# Reading a nanobody interface on ribosomal protein bS16, one substitution at a time

The target is the small ribosomal subunit protein bS16 from the Parcubacteria group, a component of the bacterial ribosome. The binder is a nanobody, a single antibody domain that usually grips its target with three loops: CDR1, CDR2 and CDR3. Both chains are numbered sequentially from their first residue.

Target sequence: MLVIRLQRIGKKHQAVFRIVLQDSRWKPQGKALEMLGFYNPHSKEKQIQTERVKFWISKGAQPSPTLHNMFVDAGIVTGEKVKHWQPKKGQAGKAKTEAKAEPVKEKIVAEASPAEVAS

Starting nanobody sequence: QVQLVESGGGPVEAGGSLRLSCAASGRISGLYVFAWFRQAPGKEREFLSVLIWGLGYTSIADSVKGRFTMSRDPAKITVYLQMNGLKPEDTAVYYCAAAGPSRAFDFEDPSDYSDWGQGTQVTVSS

Modelled complex:
């Protein structure tokens, strides 16, 4: 599975991150398939290959939670940001993505307008 | 591919200062990484510093920290190595190197840099 990760580089107190495309089975600090940018958490400056990021996400690459939020802020992806507190694993995706998709449409039908009284 | 031209080397007395320049030409982006290396006679190339073009982020090797500083001028597409408190053991050929967006990258590994200048000689006399 392809993932997009932050890879720490530089000195302990002057950390900068690479934004990299990797196989999820590879070591996080190891080699990368492609370098997609840099992020300096101290200055908040970033360099992002926006079109390459969009391309890989469209191919199913999964950004880390931190990168997902960064991409939402930058307008590279759409969606809700991930909260910063402890992850609600399992609960988050599994419980139900339902739902909006189907029940929304069904509820609309169930509330049938007067024009379609027959339904 | 970028072309790199170093300048600013030469003889200097111990305790003196020099500023090396590396002018880049060609296509570069904010993801380009520039580095300074040096090679003394009979030794391997030694990493000195790295700069990430788009961020202006720099890191300096511990062996020269406090004496050497790397910087850039975006208008001239040039990186610099300011060297202060020079010692005879700093005598070497100094190289500018660059790498564009690519696969895995170790800032300190010379083999990860695709573009190199011809080098500029620095000779520190005692």
């Amino acid at each position: 599975m392809l993932v997009i990760r932050l890879q720490r580089i530089g000195k302990k107190h002057q950390a900068v991150f690479r934004i990299v495309l990797q196989d999820s089975r590879w070591k996080p600090q190891g080699k990368a398939l492609e370098m997609l940018g840099f992020y300096n958490p101290h200055s908040k400056e970033k360099q992002i290959q926006t079109e390459r990021v969009k391309f890989w996400i469209s191919k199913g690459a999964q950004p880390s939670p931190t990168l997902h939020n960064m991409f939402v802020d930058a307008g590279i992806v759409t969606g809700e940001k991930v909260k910063h507190w402890q992850p609600k694993k399992g609960q988050a995706g599994k419980a139900k993505t339902e739902a909006k998709a189907e029940p929304v449409k069904e509820k609309i039908v169930a509330e049938a307008s007067p024009a379609e009284v027959a339904s | 591919q970028v072309q790199l031209v170093e300048s600013g080397g030469g003889p200097v007395e111990a305790g003196g200062s020099l500023r090396l320049s590396c002018a880049a030409s060609g296509r570069i982006s904010g993801l380009y990484v520039f580095a300074w290396f040096r090679q003394a006679p009979g030794k391997e190339r030694e990493f000195l510093s790295v700069l990430i073009w788009g961020l202006g982020y720099t890191s300096i090797a511990d062996s020269v920290k406090g004496r050497f500083t790397m910087s850039r001028d975006p208008a001239k597409i040039t990186v610099y190595l300011q060297m202060n408190g020079l010692k005879p053991e700093d005598t070497a050929v100094y190289y500018c190197a660059a790498a564009g967006p690519s696969r895995a990258f170790d800032f300190e590994d010379p083999s990860d840099y695709s573009d190199w200048g011809q080098g500029t000689q620095v000779t520190v006399s005692s």

Nothing described here has been made or tested in a laboratory: the structures are modelled, and every effect on binding is a prediction.

## The site

In the starting model, the nanobody covers a strand-rich face of bS16. The target's F38 is a greasy landmark, touched by the binder's L31 and V33 (CDR1), I52 (CDR2) and F107 (CDR3). Beside it runs the target stretch E45, K46 and Q47, covered by the binder's L55. Further along, the binder's Y57 sits on the target's Q14 and V16, and its CDR3 reaches the target's R18 and K31.

Each trial changes the running best, the strongest predicted design so far. Substituted residues always belong to the binder.

## The tip of CDR2, facing E45 to Q47

What happens if the tip of CDR2 is refitted with G54N and L55F, while F105D changes CDR3? Predicted binding is weaker, and the starting design remains the running best. There, L55 packs against the target's E45, K46 and Q47, G54 only grazes Q47, and F105 makes a backbone hydrogen bond to R18. The trio gives no reliable placement, so there are no new contacts to compare. Phenylalanine may simply be too bulky for leucine's place, though the other two changes could matter as much.

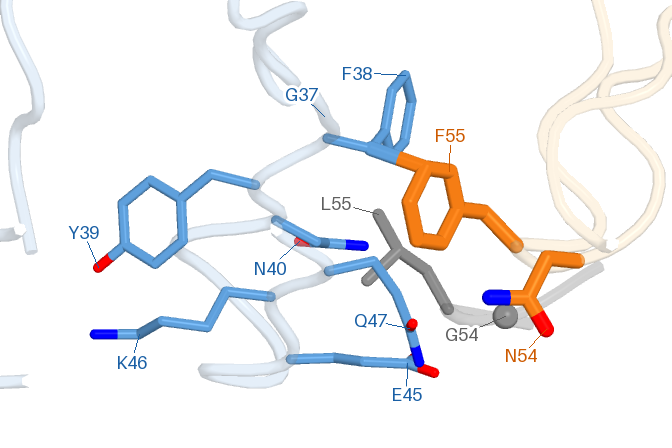
Close-up of L55F and G54N beside the target's F38, E45, K46 and Q47, with the old side chains gray, the new ones orange and the target's residues blue. These views use one predicted model apiece and draw its polar contacts as dashes; the description keeps to bonds found in a majority of the models.

Could less side chain serve better, with L55G at the tip and I52L deeper in the loop? This pair is also predicted to bind more weakly, and it is set aside. I52 had been packing on the target's V16 and F38, and L55 on E45, K46 and Q47. The new model is too uncertain to show what replaces them. Glycine has no side chain to cover the target, which probably hurts, but I52L is not tested separately.

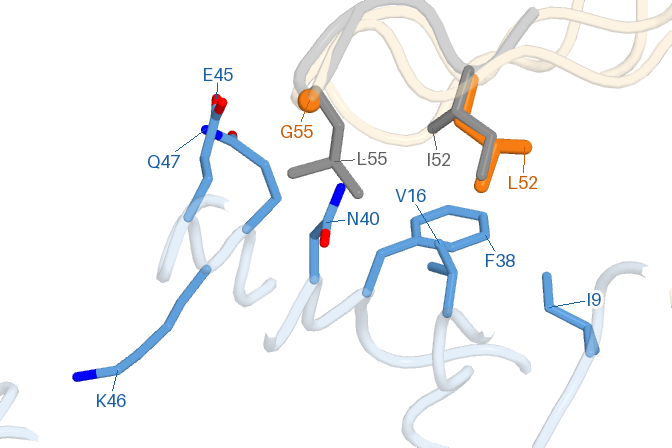
Close-up of L55G and I52L, with the target's V16, F38, E45, K46 and Q47 among the residues drawn.

The target offers an acid at E45, so how does a positive charge fare in L55R, paired with R103H in CDR3? The prediction is again weaker binding, and the running best stands. R103 had only light contact with the target's A32 and L33, whereas L55 had its packing on E45, K46 and Q47. No dependable pose emerges for the pair. One possible reason is that arginine gives up leucine's nonpolar surface and brings its charge close to the like-charged K46.

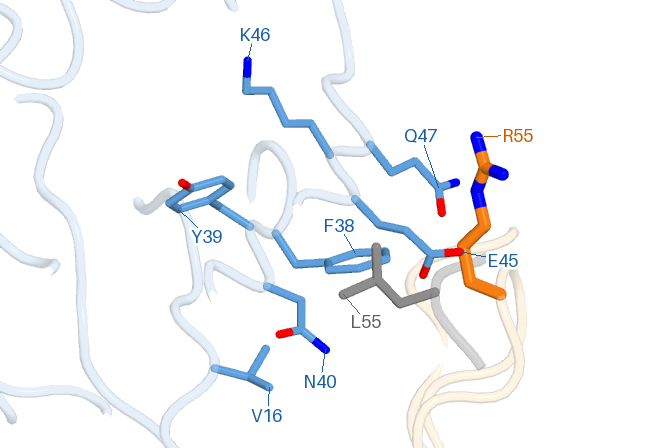
Close-up of L55R, with the target's F38, E45, K46 and Q47 among the residues drawn.

What about the other common positive residue, in L55K, joined by two large aromatics, L31W and S59W? Predicted binding is weaker here too, so nothing is carried forward. L31 had packed on the target's G37, F38, Q47 and Q49, while S59 made only glancing contact with K11. The model cannot settle on a pose for the trio. Lysine at 55 raises the same charge concern as arginine, and two added tryptophans are a lot of bulk, but the three effects cannot be separated.

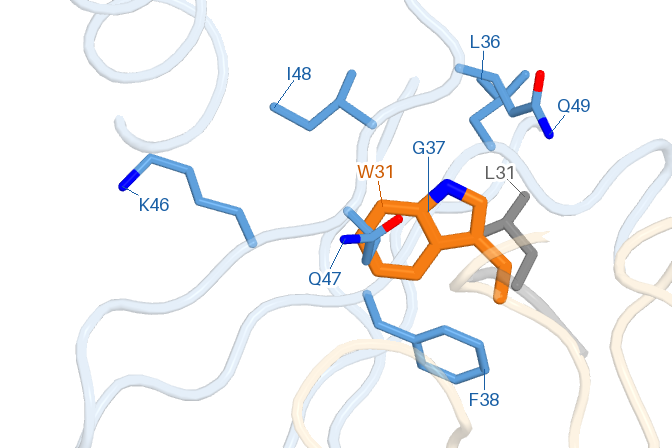
Close-up of L31W laid onto the earlier design's pose, with the target's G37, F38, Q47 and Q49 among the residues drawn.

Now keep position 55 greasy but change its shape with L55I, and enlarge the nearby aromatic with Y57W: does the pair help? Predicted binding is stronger, and both substitutions enter the running best. I55 keeps E45, K46 and Q47 and adds the target's F38. W57 still packs on Q14 and V16 but gives up the side-chain hydrogen bond that Y57 made to the backbone of Q14. The whole pose shifts, and F107 loses F38. More nonpolar contact at F38 may contribute, but this trial cannot divide the credit.

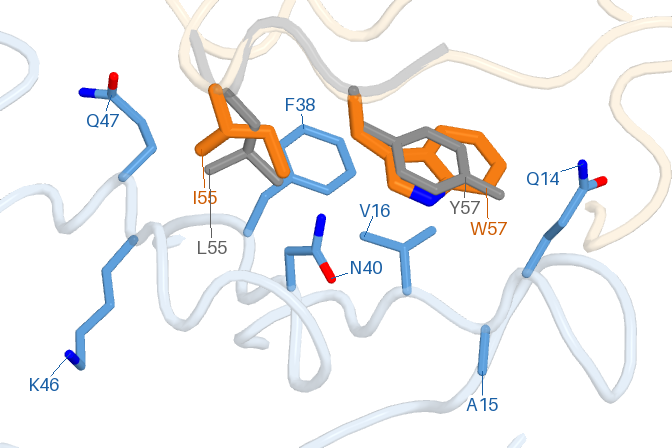
Close-up of L55I and Y57W, the old binder laid onto the new pose, with the target's Q14, V16, F38, K46 and Q47 among the residues drawn.

## CDR3 and the turn of CDR1

Do two modest trims in CDR3, F105L and E108D, make a difference? They do: predicted binding is far weaker, and the running best is unchanged. Yet F105 had only brushed the target's R18, and E108 had no steady contact at all. With no trustworthy pose for the variant, the contacts do not explain so large a drop. Leucine does lack phenylalanine's aromatic ring, but whether that matters here is unclear.

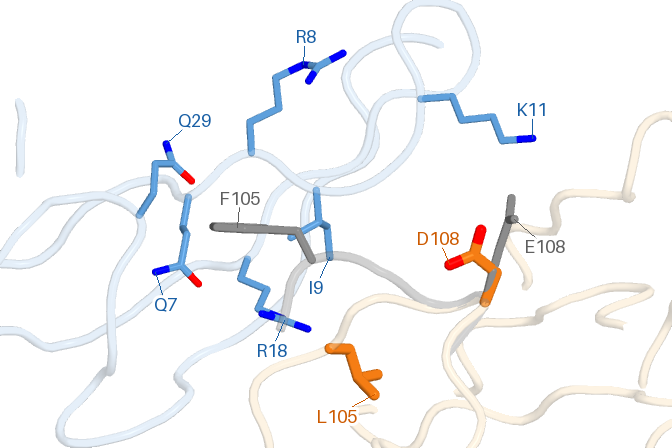
Close-up of F105L and E108D laid onto the earlier design's pose, with the target's I9, K11 and R18 among the residues drawn.

Can the light contacts at two other places be built up, using G30F in CDR1 and R103E in CDR3? Predicted binding falls by a large margin, and neither is kept. G30 had lightly touched the target's F38 and Q47, and R103 its R18 and A32. The variant has no confident placement. An acid near R18 might look attractive on charge alone, so the bulk of phenylalanine in place of glycine is one suspect, though not an isolated one.

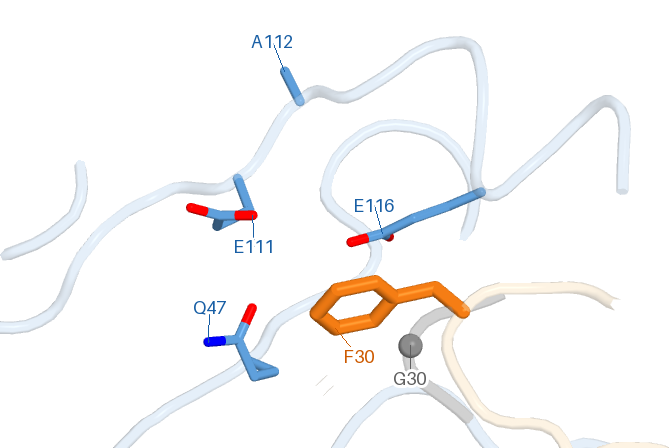
Close-up of G30F, with the target's Q47, E111, A112 and E116.

What if the changes are gentler: L31M in CDR1, G56N in CDR2 and R103K in CDR3? Predicted binding is stronger, and all three join the running best. M31 keeps L31's packing on the target's M35, G37 and F38 and adds Q47 and Q49. N56, like G56, has no steady contact, and K103 loses the light touches R103 had on R18 and A32. Methionine's longer, unbranched side chain may account for the wider reach, but the gain belongs to the trio.

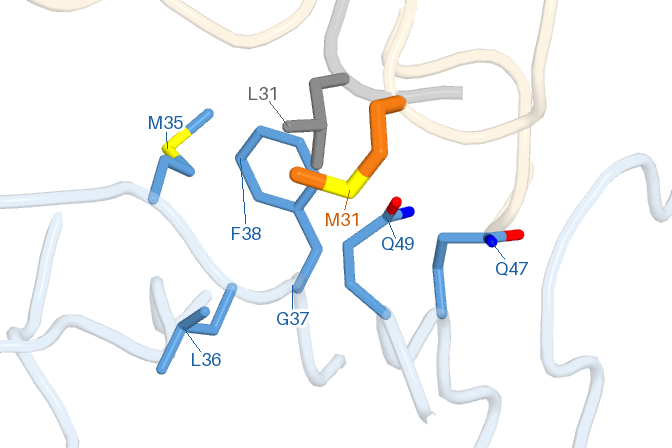
Close-up of L31M, with the target's M35, G37, F38, Q47 and Q49 among the residues drawn.

Does a lysine help at the start of CDR3, where G100K is the only change? Predicted binding is stronger again, and G100K is carried forward. K100 itself only skims the target's Q49, where G100 had no steady contact. The larger changes are nearby: P101 now packs on F38, and K103 gains a backbone hydrogen bond to R18, while W57 loses its packing on G10. The benefit may therefore come mostly through how the loop settles, rather than from lysine's own contact.

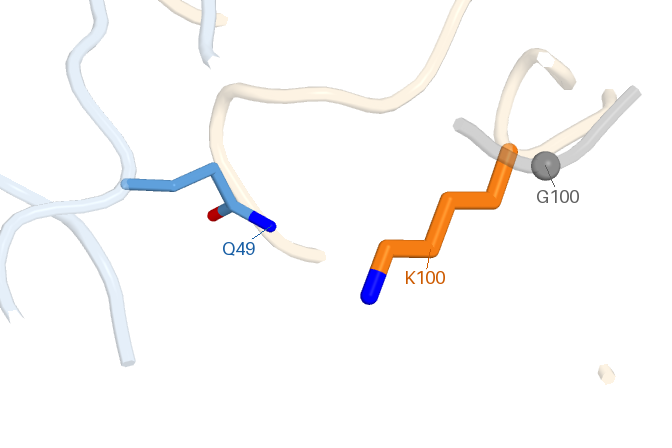
Close-up of G100K, with the target's Q49.

## Between Q14 and R18

How much does the tryptophan in CDR2 matter, if W57Y alone restores the original tyrosine? A great deal: predicted binding is far weaker, and W57 stays. The tryptophan had packed on the target's Q14 and V16, but Y57 keeps only V16. K103, over in CDR3, also loses its backbone hydrogen bond to R18. Tyrosine's smaller aromatic surface is the likely reason, and here no other substitution confuses the comparison.

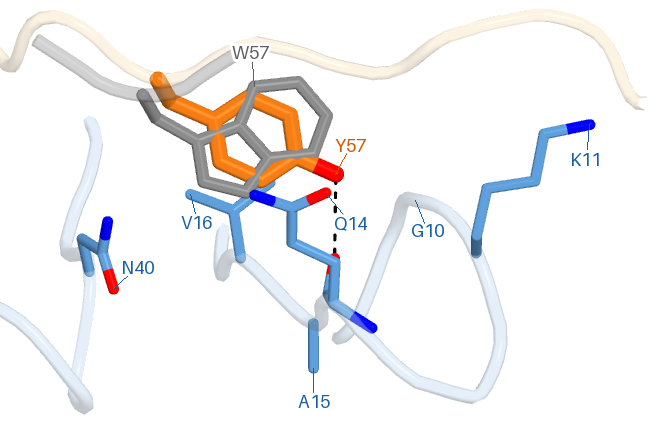
Close-up of W57Y, with the target's G10, Q14, A15 and V16 among the residues drawn.

Would CDR3 do better with less polarity, through K103V alongside S102T? The pair is predicted to bind more strongly, and both become part of the running best. V103 keeps the backbone hydrogen bond to the target's R18 and the packing on A32, and adds packing on E34. T102 touches R18 and M35 as lightly as S102 did. Valine's nonpolar side chain plausibly suits A32 better than a charged lysine, though threonine's share is unknown.

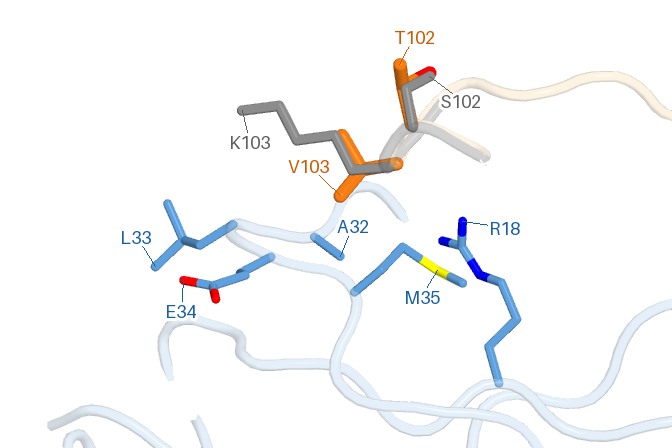
Close-up of K103V and S102T, with the target's R18, A32, E34 and M35 among the residues drawn.

## G30 and the residues around it

Can three places be filled out at once, with G30P, S59R and T102V? Predicted binding is far weaker, and the running best holds. P30 now packs on the target's Q47, which G30 merely brushed, and P101 adds M35. V102 has the same light contacts as T102. S59, however, had a hydrogen bond to Q14, and R59 only grazes Q14 and G10. Losing that polar contact to a larger, charged residue may be part of the cost, but three changes came together.

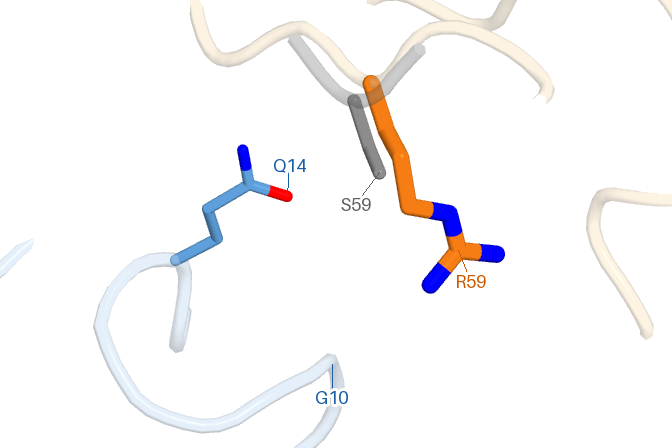
Close-up of S59R, with the target's G10 and Q14.

What if position 30 gets a small polar residue, G30S, combined with M31I and W57Y? The prediction is much weaker binding, and none of the three is retained. S30 does gain a hydrogen bond to the target's Q47 and packs on it, and V33 picks up F38. Against that, I31 loses G37, and Y57 lacks the side-chain hydrogen bonds W57 made to the backbone of Q14 and A15. Given the earlier result for W57Y alone, the smaller aromatic is a likely contributor.

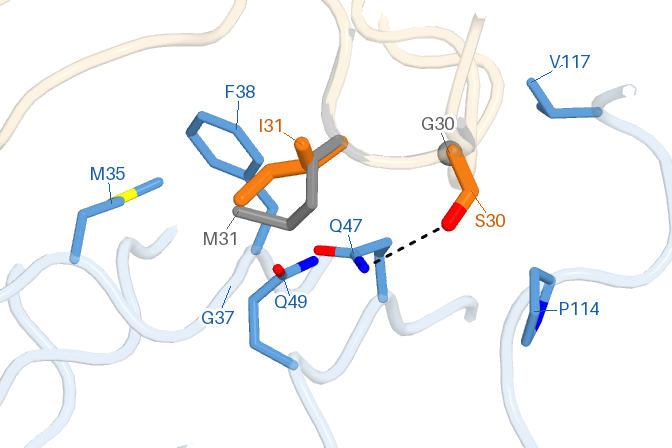
Close-up of M31I and G30S, the old binder laid onto the new pose, with the target's M35, G37, F38, Q47 and Q49 among the residues drawn.

Is the smallest possible step at 30, G30A, tolerated together with P101L in CDR3? Predicted binding is again far weaker, and G30 and P101 both remain. On contacts alone this is surprising: A30 packs on the target's Q47, and L101 keeps F38 while adding M35. The only listed loss is M31's packing on Q47. That seems too little to explain the size of the drop, and the pair leaves the cause open.

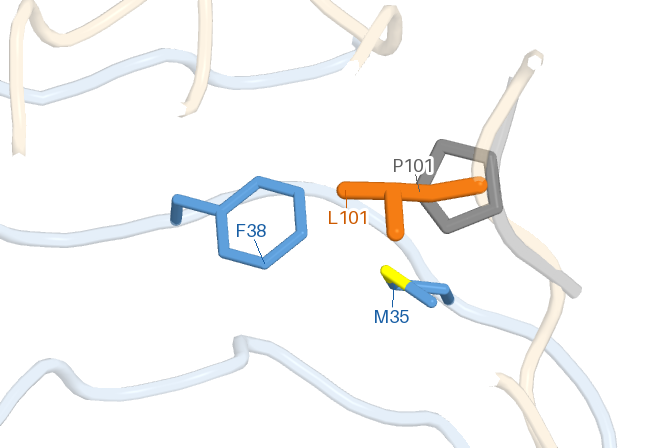
Close-up of P101L, with the target's M35 and F38.

## The greasy patch over F38

Do the original residues work better in the newer setting, with M31L, I55L and W57Y together? Predicted binding is far weaker, and the running best keeps all three newer residues. L31 loses the target's M35, L55 loses N40, and Y57 keeps its hydrogen bond to the backbone of Q14 but not the one to A15. V33 gains F38, and F105 gains a backbone hydrogen bond to R18. The reduced aromatic surface at 57 probably weighs heavily, with the other two reversals unresolved.

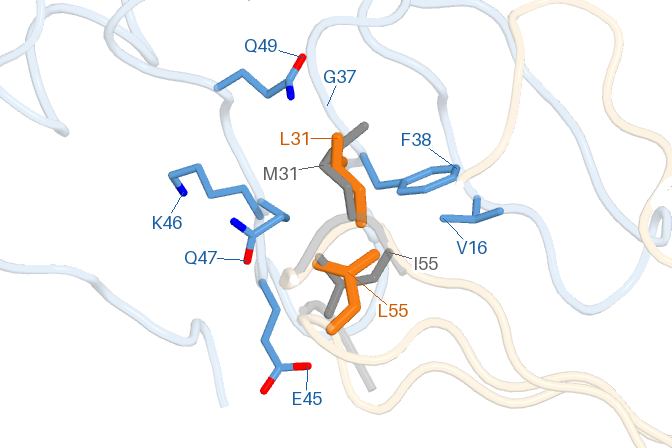
Close-up of I55L and M31L, with the target's G37, F38, E45, K46, Q47 and Q49 among the residues drawn.

And if I55S alone puts a small polar residue at the tip of CDR2? Predicted binding is far weaker, so I55 stays. The isoleucine had packed on the target's F38, N40, E45, K46 and Q47, and the serine variant yields no reliable pose. Serine is too small and polar to replace that nonpolar surface, which is the simplest inference, and no second change clouds it.

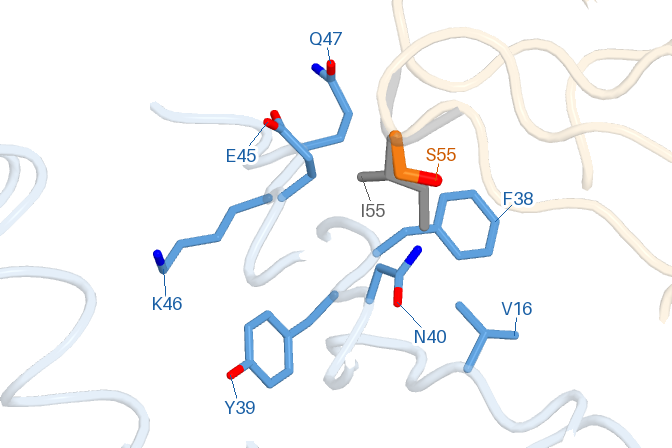
Close-up of I55S laid onto the earlier design's pose, with the target's F38, N40, E45, K46 and Q47 among the residues drawn.

The overall best is therefore the design reached with S102T and K103V, which is predicted to bind far more strongly than the starting one.

Final nanobody sequence: QVQLVESGGGPVEAGGSLRLSCAASGRISGMYVFAWFRQAPGKEREFLSVLIWGINWTSIADSVKGRFTMSRDPAKITVYLQMNGLKPEDTAVYYCAAAKPTVAFDFEDPSDYSDWGQGTQVTVSS

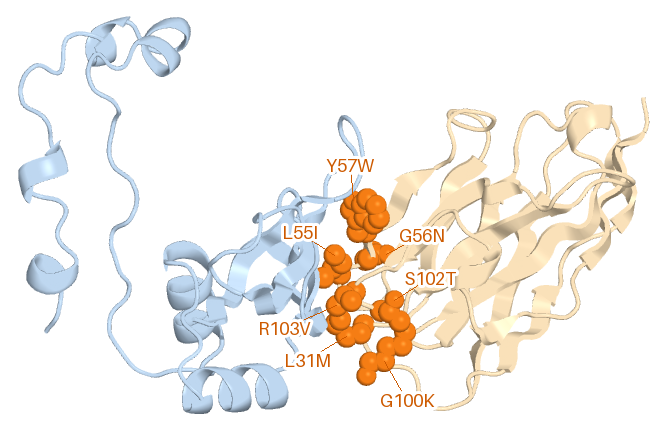
The whole final complex, with the target pale blue, the binder pale orange and the side chains that differ from the start shown as orange spheres.

## What this target wants from a binder

The predictions favor a nonpolar CDR2 tip against the target's F38 and the E45 to Q47 stretch. Isoleucine at 55 is the best-supported choice: serine fails on its own, while glycine, phenylalanine, arginine and lysine appear only in weaker combinations. Leucine supports a modelled interface too, but its rank against isoleucine is never isolated. I52, packed on V16 and F38, is best left alone, on the thinner evidence of one paired trial.

Position 57 wants a large aromatic, and tryptophan is clearly favored over tyrosine next to Q14 and V16. Nearby, a small polar S59 keeps a hydrogen bond to Q14, and both bulky replacements belong to weaker combinations.

In CDR1, methionine at 31 spreads across M35, G37, F38, Q47 and Q49, though its benefit is never separated from other changes. Glycine at 30 looks worth keeping: phenylalanine, proline, serine and alanine all occur in much weaker designs, always with company.

In CDR3, lysine at 100 helps by itself despite its slight contact. P101 covers F38, and a nonpolar valine at 103 suits A32 while its backbone bonds to R18, with some doubt because S102T came with it. F105 also merits caution, since both its replacements sit in weaker combinations.

The broader lesson is that added contacts do not guarantee stronger predicted binding. What the predictions favor is nonpolar cover over F38, a broad aromatic by Q14 and V16, and restraint where a small residue already fits.